# Fitting an antibody to the loops of mannose-1-phosphate guanylyltransferase 1

This site on bacterial mannose-1-phosphate guanylyltransferase 1 places a run of acidic residues beside aromatic and aliphatic side chains, all on loops. A binder has to cover the nonpolar surfaces without leaving charges or backbone groups buried and unpaired.

Target sequence: MARRGDSQQVRQVVKQLRDAGRKEAVEHTTGYRPWGEYVVLSEGERHKIKRITVVPGQRLSLQMHYHRSEHWVVVRGTARVTIGDEVRFVHENESAFVPKSTKHRLENPGKIPLEIIEVQNGEYLEEDDIIRFEDIYGR

Starting antibody Fv: VH: QVQLVQSGAEVKKPGSSVKVSCKASGYTFTDSFMHWVRQAPGQGLEWIGVINPYNGDAAYNQKFKGRATITADKSTSTAYMELSSLRSEDTAVYYCARPNETGGIITMILAVWGQGTLVTVSS VL: QIQLTQSPSSLSASVGDRVTITCSASSSIDVLYWYQQKPGKAPKAWIYKNSNLASGVPSRFSGSGSGTDYTLTISSLQPEDFATYYCQQNDVSDITFGGGTKVEIK

Computed backbone of the complex, before any changes:
């Protein structure tokens, strides 16, 4: 079950990214999806940090990762999250943890863009470590 | 050595079901996804679905939802794929496969394959 | 679902020829795999993550590409390379395979 609430470590990472932000030397990778977009803000051997933006009313597929865990911090809007069998709201400045091998979904039920910072940790952080349990967009 | 050994060939009538087994050895069965892929005679590869043997969660190609059931038995390190309401178009070799077999290098490519199980559907 | 279109569907070539096979995705992807399959055998992992050779794959094979367009190249075709080659993706949608490219001896 994902823990609710703020982690001081995650808040420090978010602050550092905002403060350090605009390095002219490196372009960030952006991925576009029907639900919105993500921007890779930082990555290393065992971590990847993304900003994910979800358009009002949209959601990501129910999905799972085998080799990574994820920590989500809501920085704008309110998320409806599914983690395992639990569905709950995660409000601005709150967080959720997604363990490895755990079904999860991120939804924006609101009317403004949902923005989260996602911190991935694990041995393998490539985009192909994904199982989808639904195909919302028919692609 | 990591091995996937499948059950033997089957001849089935239309409308019946088949259940193919895939016994894993040489690794901890619950540490890897198990995929099922089929190949009709003279045709390409078609993904059926996948199971997480740790918790039994399975996902399916939309084409097979409602007909395919993938399960795993942790006590015997065996995955199963059952396909119901068989048609002649389901005649194929059915493979189990898992990612990442080699050298401690993690990848999601299907690196270890079973030998295949021919299922023939004929009247 | 992402469609992977392989081209050509088959080709005939002589030992020593340079062979190039393409795989085009219906939408941009990040990670693509290649498999080699010989008649009557299960597929073998061949190239992972676009350009990395699987264990035991000869250096005459290479992979390249990004976005929607990917290639597998054999620099100097050998008798043991006559097989069918499949591309595969898993990073945007459910797992899909290309239709295959059969490489035959001329």
């Amino acid at each position: 079950m994902a823990r609710r609430g703020d982690s001081q470590q995650v808040r420090q990472v978010v602050k550092q990214l905002r403060d350090a932000g605009r390095k002219e030397a490196v372009e960030h990778t952006t991925g576009y999806r029907p639900w919105g977009e993500y921007v890779v803000l930082s990555e290393g051997e065992r971590h990847k940090i993304k900003r994910i933006t979800v358009v009002p009313g949209q959601r990501l597929s129910l999905q799972m990762h085998y080799h990574r865990s994820e920590h989500w911090v809501v920085v704008r809007g309110t998320a409806r999250v599914t983690i395992g069998d639990e569905v709950r709201f995660v409000h601005e400045n709150e967080s959720a943890f997604v363990p490895k091998s755990t079904k999860h979904r991120l939804e924006n039920p609101g009317k403004i863009p949902l923005e989260i910072i996602e911190v991935q940790n694990g041995e393998y952080l490539e985009e192909d470590d994904i199982i989808r349990f639904e195909d919302i967009y028919g692609r | 050595q990591v091995q996937l050994v499948q059950s033997g060939a089957e001849v089935k009538k239309p409308g019946s079901s088949v259940k193919v087994s895939c016994k894993a050895s040489g690794y901890t069965f619950t540490d890897s996804f198990m995929h099922w892929v089929r190949q009709a005679p003279g045709q390409g590869l078609e993904w059926i679905g996948v199971i997480n043997p740790y918790n039994g969660d399975a996902a399916y190609n939309q084409k097979f939802k409602g007909r395919a059931t993938i399960t795993a038995d942790k006590s015997t390190s065996t995955a199963y794929m059952e396909l119901s309401s068989l048609r002649s178009e389901d005649t194929a070799v059915y493979y189990c496969a898992r990612p990442n077999e080699t050298g401690g290098i993690i990848t999601m490519i299907l690196a270890v394959w079973g030998q295949g199980t021919l299922v023939t559907v004929s009247s | 679902q992402i469609q992977l279109t392989q081209s050509p569907s088959s080709l005939s070539a002589s030992v020593g020829d340079r062979v190039t096979i393409t795989c085009s995705a219906s939408s941009s992807i990040d990670v693509l795999y290649w498999y080699q399959q010989k008649p009557g055998k299960a597929p073998k992992a061949w190239i992972y993550k676009n350009s990395n050779l699987a264990s035991g794959v000869p250096s005459r094979f290479s992979g390249s590409g990004s976005g929607t367009d990917y290639t597998l190249t054999i620099s100097s075709l050998q008798p043991e390379d006559f097989a069918t080659y499949y591309c595969q993706q898993n990073d945007v949608s459910d797992i899909t395979f290309g239709g295959g490219t059969k490489v035959e001896i001329k």

Every structure and binding outcome here comes from prediction, not measurement. Numbering is sequential along each chain. Antibody residues are marked heavy or light, and all others belong to the target.

## 1. Light D30W

Light D30, in CDR-L1, only grazes target Y38 and E127. Light D30W leaves predicted binding essentially unchanged. The tryptophan rests against E127, while light N90 loses its hydrogen bond to the I130 backbone, so the effects may cancel. The starting antibody remains the working design.

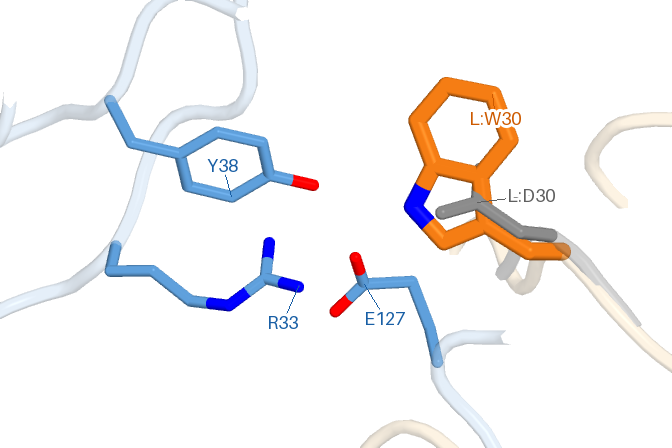
Light D30W near target R33, Y38 and E127, with the old side chain gray, the new one orange and target residues blue. Here and below, any dashes link polar atoms that lie close in one sampled model; the text counts only contacts that most of the models share.

## 2. Heavy D31Y

Heavy D31, in CDR-H1, hydrogen-bonds through its backbone to target Y66. Under heavy D31Y, predicted binding is worse. No reliable pose emerges. Tyrosine has the same backbone groups, so its bulk or the lost charge may be responsible.

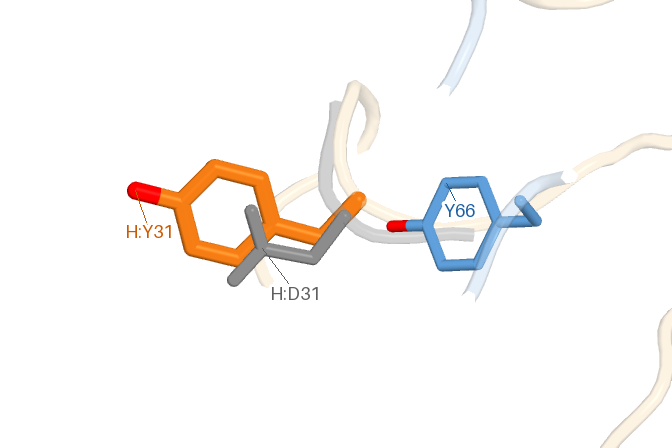
Heavy D31Y beside target Y66.

## 3. Heavy I106L

Heavy I106, in CDR-H3, lies against target H67, E123 and Y124. If tested, heavy I106L is expected to come out level with the working design. Leucine keeps H67 and E123 but loses Y124, and the bond from light N90 to I130 disappears. These losses seem tolerable, but with no gain, isoleucine stays.

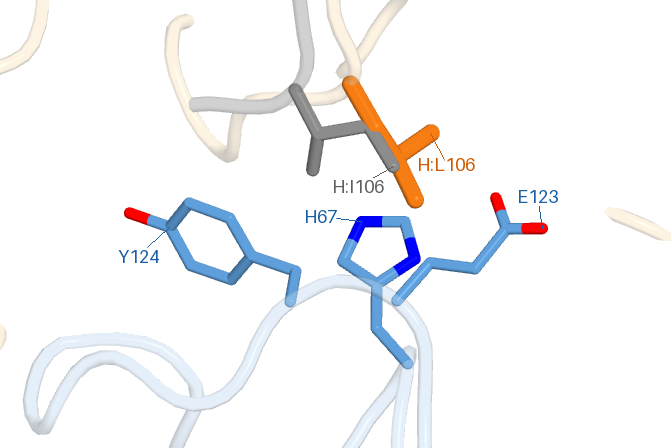
Heavy I106L with target H67, E123 and Y124.

## 4. Heavy M108H

Heavy M108, in CDR-H3, nestles against target Y124, D128 and D129. My read on the prediction for heavy M108H is a probable loss in affinity. The variant cannot be placed with confidence. A rigid, polar ring may fit poorly where flexible methionine can follow the surface.

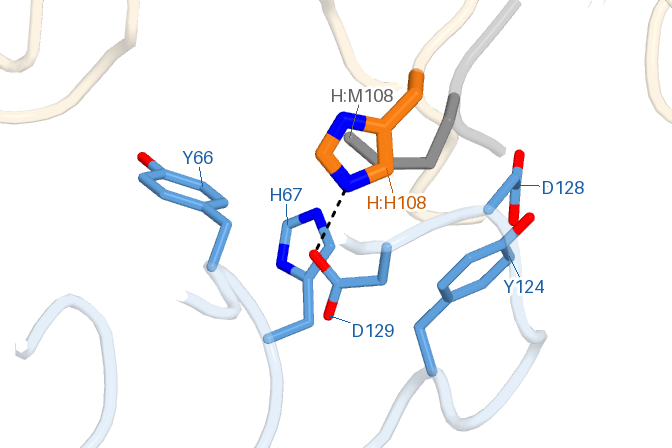
Heavy M108H among target Y66, H67, Y124, D128 and D129.

## 5. Light N90D

Light N90, in CDR-L3, hydrogen-bonds to the backbone of target D128 and I130. The light N90D variant looks like a large step backward in predicted binding. Its pose is uncertain. Aspartate has nearly the same shape, but it lacks the amide donor and brings negative charge to an acidic loop, which probably explains the loss.

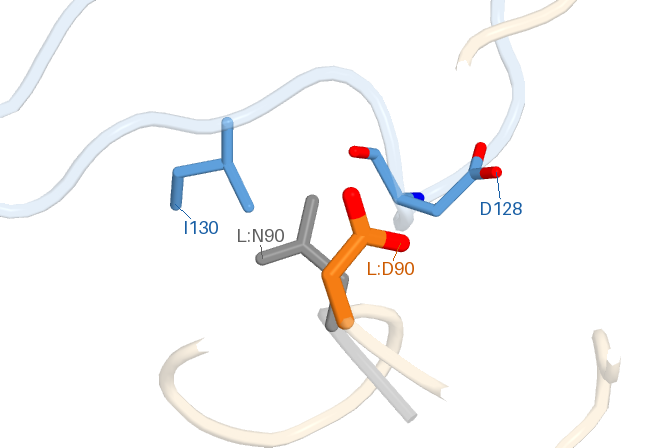
Light N90D beside target D128 and I130.

## 6. Light N90L

Leucine now replaces the amide that holds the D128 and I130 backbone. Light N90L greatly weakens predicted binding. There is no dependable pose, but leucine is neutral, so added charge cannot be the only hazard here. Losing the hydrogen-bonding side chain is a likely cause.

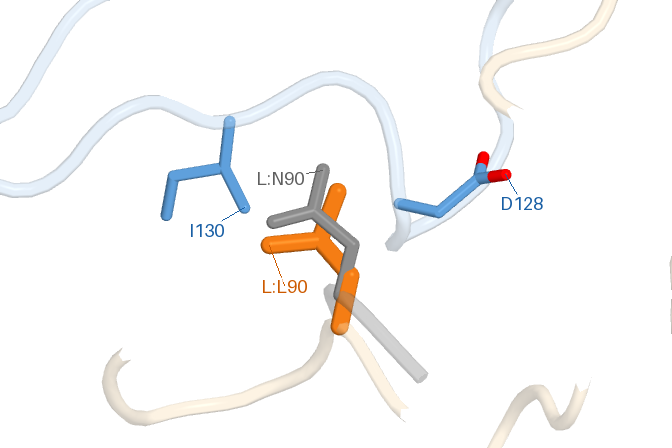
Light N90L beside target D128 and I130.

## 7. Heavy I106A

This substitution trims the isoleucine that touches target H67, E123 and Y124. Under heavy I106A, predicted binding is better. Alanine still reaches H67 and E123. Heavy F33 gains target S101, heavy P99 gains Y66, and heavy S32 bonds to Y66 through its side chain instead of its backbone. Light D91 loses contact with E127.

Leucine also gave up Y124, without benefit, so the gain plausibly comes from a smaller side chain letting the heavy loops settle closer. This variant becomes the working design.

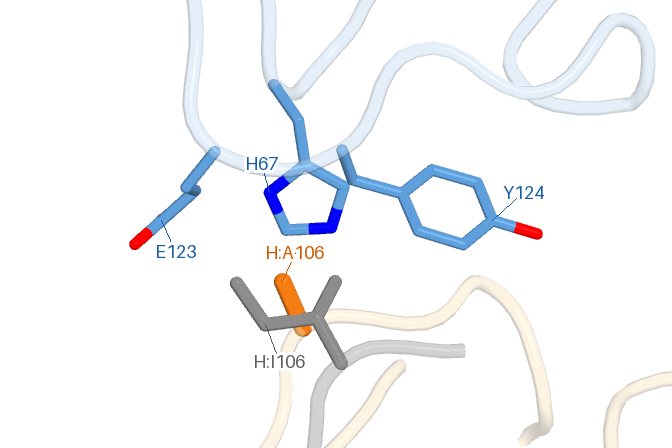
Heavy I106A with target H67, E123 and Y124.

## 8. Heavy M108P

In the working design, heavy M108 touches target Y66 as well as Y124, D128 and D129. Heavy M108P is predicted to come out far behind that design. No trustworthy pose results. Proline lacks methionine's reach and may also distort CDR-H3.

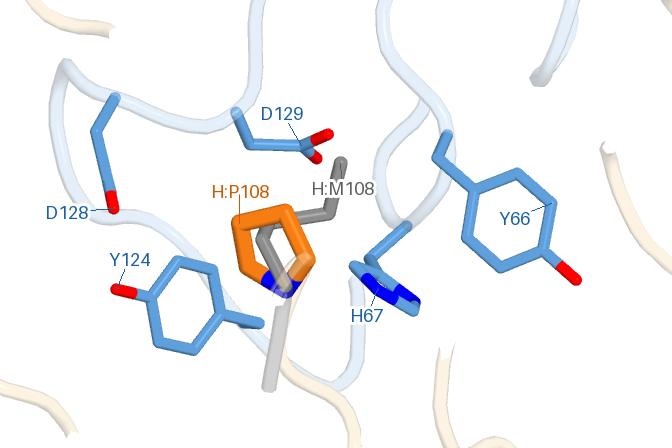
Heavy M108P among target Y66, H67, Y124, D128 and D129.

## 9. Heavy M108G

Glycine removes the side chain spanning those same target tyrosines and aspartates. I read heavy M108G as probably a large loss in computed affinity. The new contacts are unresolved. Histidine, proline and glycine all fall short, which suggests that this position depends on a long, adaptable, nonpolar side chain.

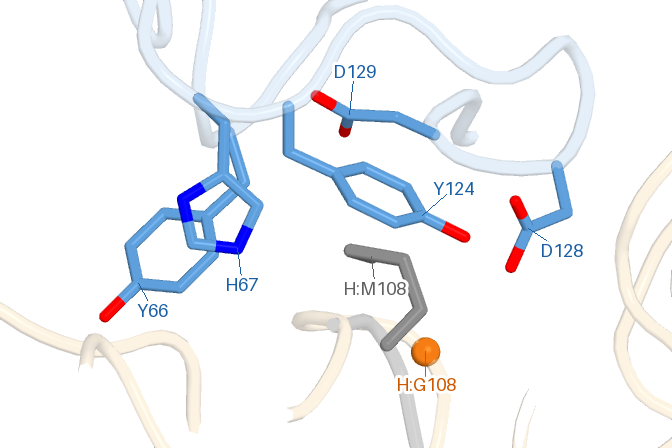
Heavy M108G laid onto the earlier design's pose, with target Y66, H67, Y124, D128 and D129.

## 10. Light V31Y

Light V31, in CDR-L1, sits against target E126 and D128. Light V31Y looks like a step backward in modelled binding. Tyrosine keeps both contacts and adds a hydrogen bond to E126, but light Y33 loses its bond to Y124. The larger ring may disturb its neighbours by more than the new bond repays.

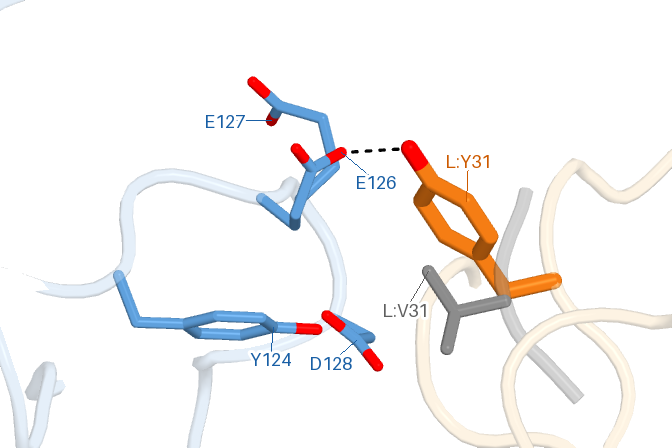
Light V31Y near target Y124, E126, E127 and D128.

## 11. Heavy A58L

Heavy A58, in CDR-H2, makes only glancing contact with target F133. Heavy A58L sharply weakens predicted binding. The pose is unreliable, and the original contact does not explain so large an effect. Leucine might disrupt the shape of the loop itself.

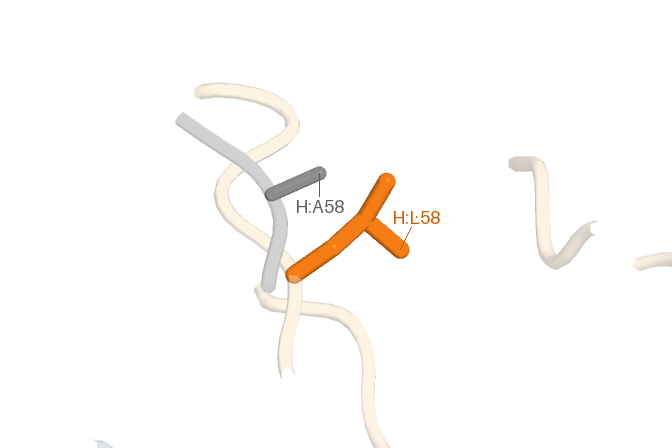
Heavy A58L, with no target residue close enough to draw.

## 12. Light N90M

Methionine replaces the asparagine bonded to the backbone of target D128 and I130. Under light N90M, computed binding is far worse. No clear pose is found. Flexibility apparently cannot make up for the missing amide.

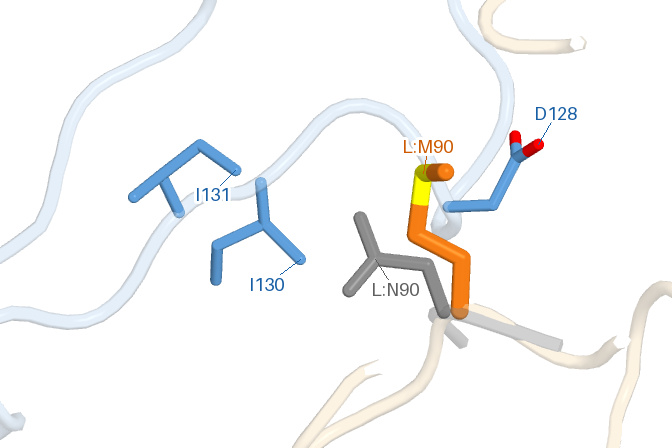
Light N90M near target D128, I130 and I131.

## 13. Heavy F33P

Heavy F33, in CDR-H1, lays its ring among target M64, Y66, S101 and I131. If tested, heavy F33P is expected to fall behind the working design. Proline retains only Y66 and I131. Heavy S32 and heavy P99 also lose their interactions with Y66, and heavy K65 loses a hydrogen bond to the F133 backbone. The broad aromatic ring probably both fills this patch and helps seat the heavy chain.

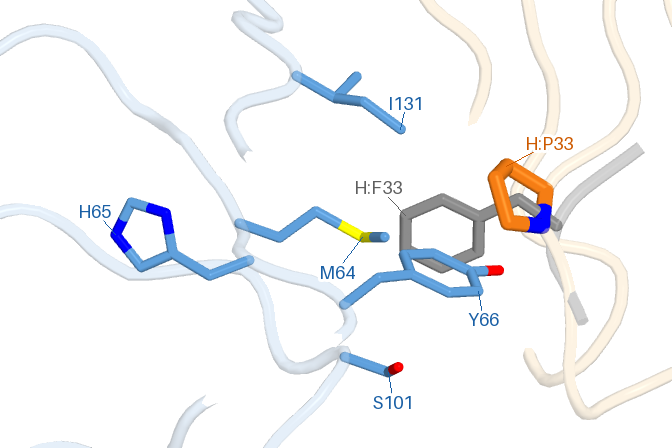
Heavy F33P among target M64, H65, Y66, S101 and I131.

## 14. Light N90V

Compact, branched valine takes the place of the amide facing target D128 and I130. The light N90V variant looks like a major setback in predicted binding. Its placement is uncertain. Like aspartate, leucine and methionine, valine has no side-chain donor, the likeliest common cause.

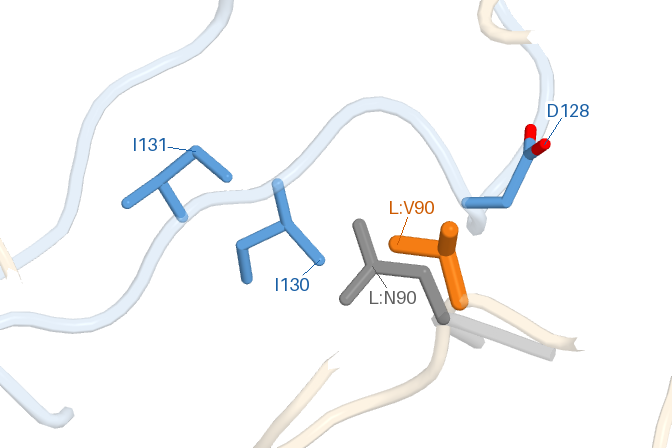
Light N90V near target D128, I130 and I131.

## 15. Heavy P99L

Heavy P99, at the start of CDR-H3, touches target Y66. My read on heavy P99L is probably a large gain in predicted affinity. Leucine also meets Y66, while heavy S32 loses its hydrogen bond to that residue and heavy M108 no longer touches it.

The contacts alone do not explain the gain. Leucine may cover the ring better, or removing proline may relax the loop. Heavy P99L joins heavy I106A in the working design.

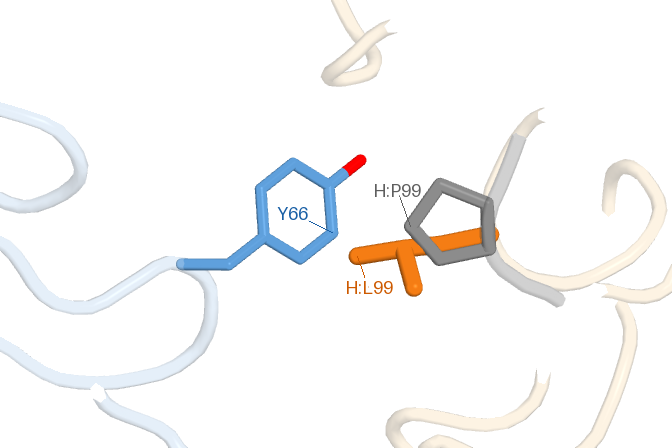
Heavy P99L beside target Y66, with the old binder laid onto the new pose.

## 16. Heavy A59I

Heavy A59, in CDR-H2, rests its methyl group on target F133. Heavy A59I greatly weakens predicted binding. Isoleucine reaches both I131 and F133, and heavy S32 regains its bond to Y66. However, heavy N52 loses contact with M64, and light N90 loses its bond to I130. That bond was lost harmlessly in variants 1 and 3, so a broader misfit from the added bulk seems more likely. Alanine stays.

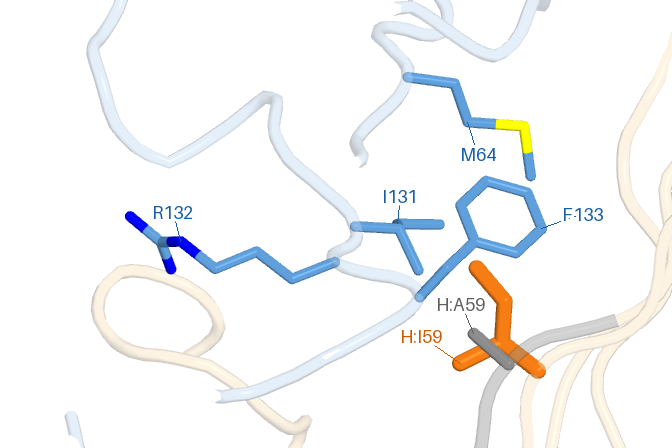
Heavy A59I near target M64, I131, R132 and F133.

## The final design

The best design is variant 15, carrying heavy I106A and heavy P99L. Its interface is confidently modelled, and it is predicted to bind far better than the starting antibody.

Final sequence: VH: QVQLVQSGAEVKKPGSSVKVSCKASGYTFTDSFMHWVRQAPGQGLEWIGVINPYNGDAAYNQKFKGRATITADKSTSTAYMELSSLRSEDTAVYYCARLNETGGIATMILAVWGQGTLVTVSS VL: QIQLTQSPSSLSASVGDRVTITCSASSSIDVLYWYQQKPGKAPKAWIYKNSNLASGVPSRFSGSGSGTDYTLTISSLQPEDFATYYCQQNDVSDITFGGGTKVEIK

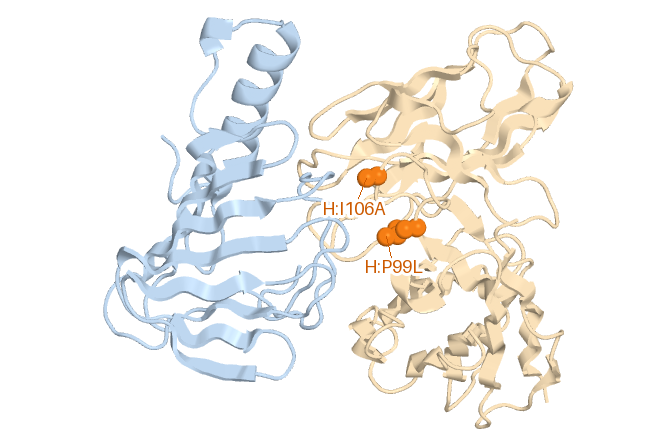
The final complex, with the target pale blue, the antibody pale orange and side chains that differ from the start as orange spheres.

## What this target wants

Around target Y66, the predictions favor nonpolar cover: an aromatic ring at heavy 33, which also reaches M64 and I131, and leucine at heavy 99. They prefer small alanine at heavy 106, beside H67 and E123, and long, flexible methionine at heavy 108, across Y124, D128 and D129.

Along the acidic loop, they favor a neutral amide at light 90 to bond with the target backbone, and valine over tyrosine at light 31. In the final model, light Y33 hydrogen-bonds to Y124 and D128, and salt bridges join light K49 to E126 and heavy D57 to K103, though no variant substitutes those positions.

The predictions argue against enlarging heavy A58 or heavy A59 near target F133, placing tyrosine at heavy 31, shortening heavy F33 or heavy M108, and making light 90 acidic or nonpolar. An added contact is a poor guide on its own, since a larger side chain can gain one while the modelled interface as a whole weakens.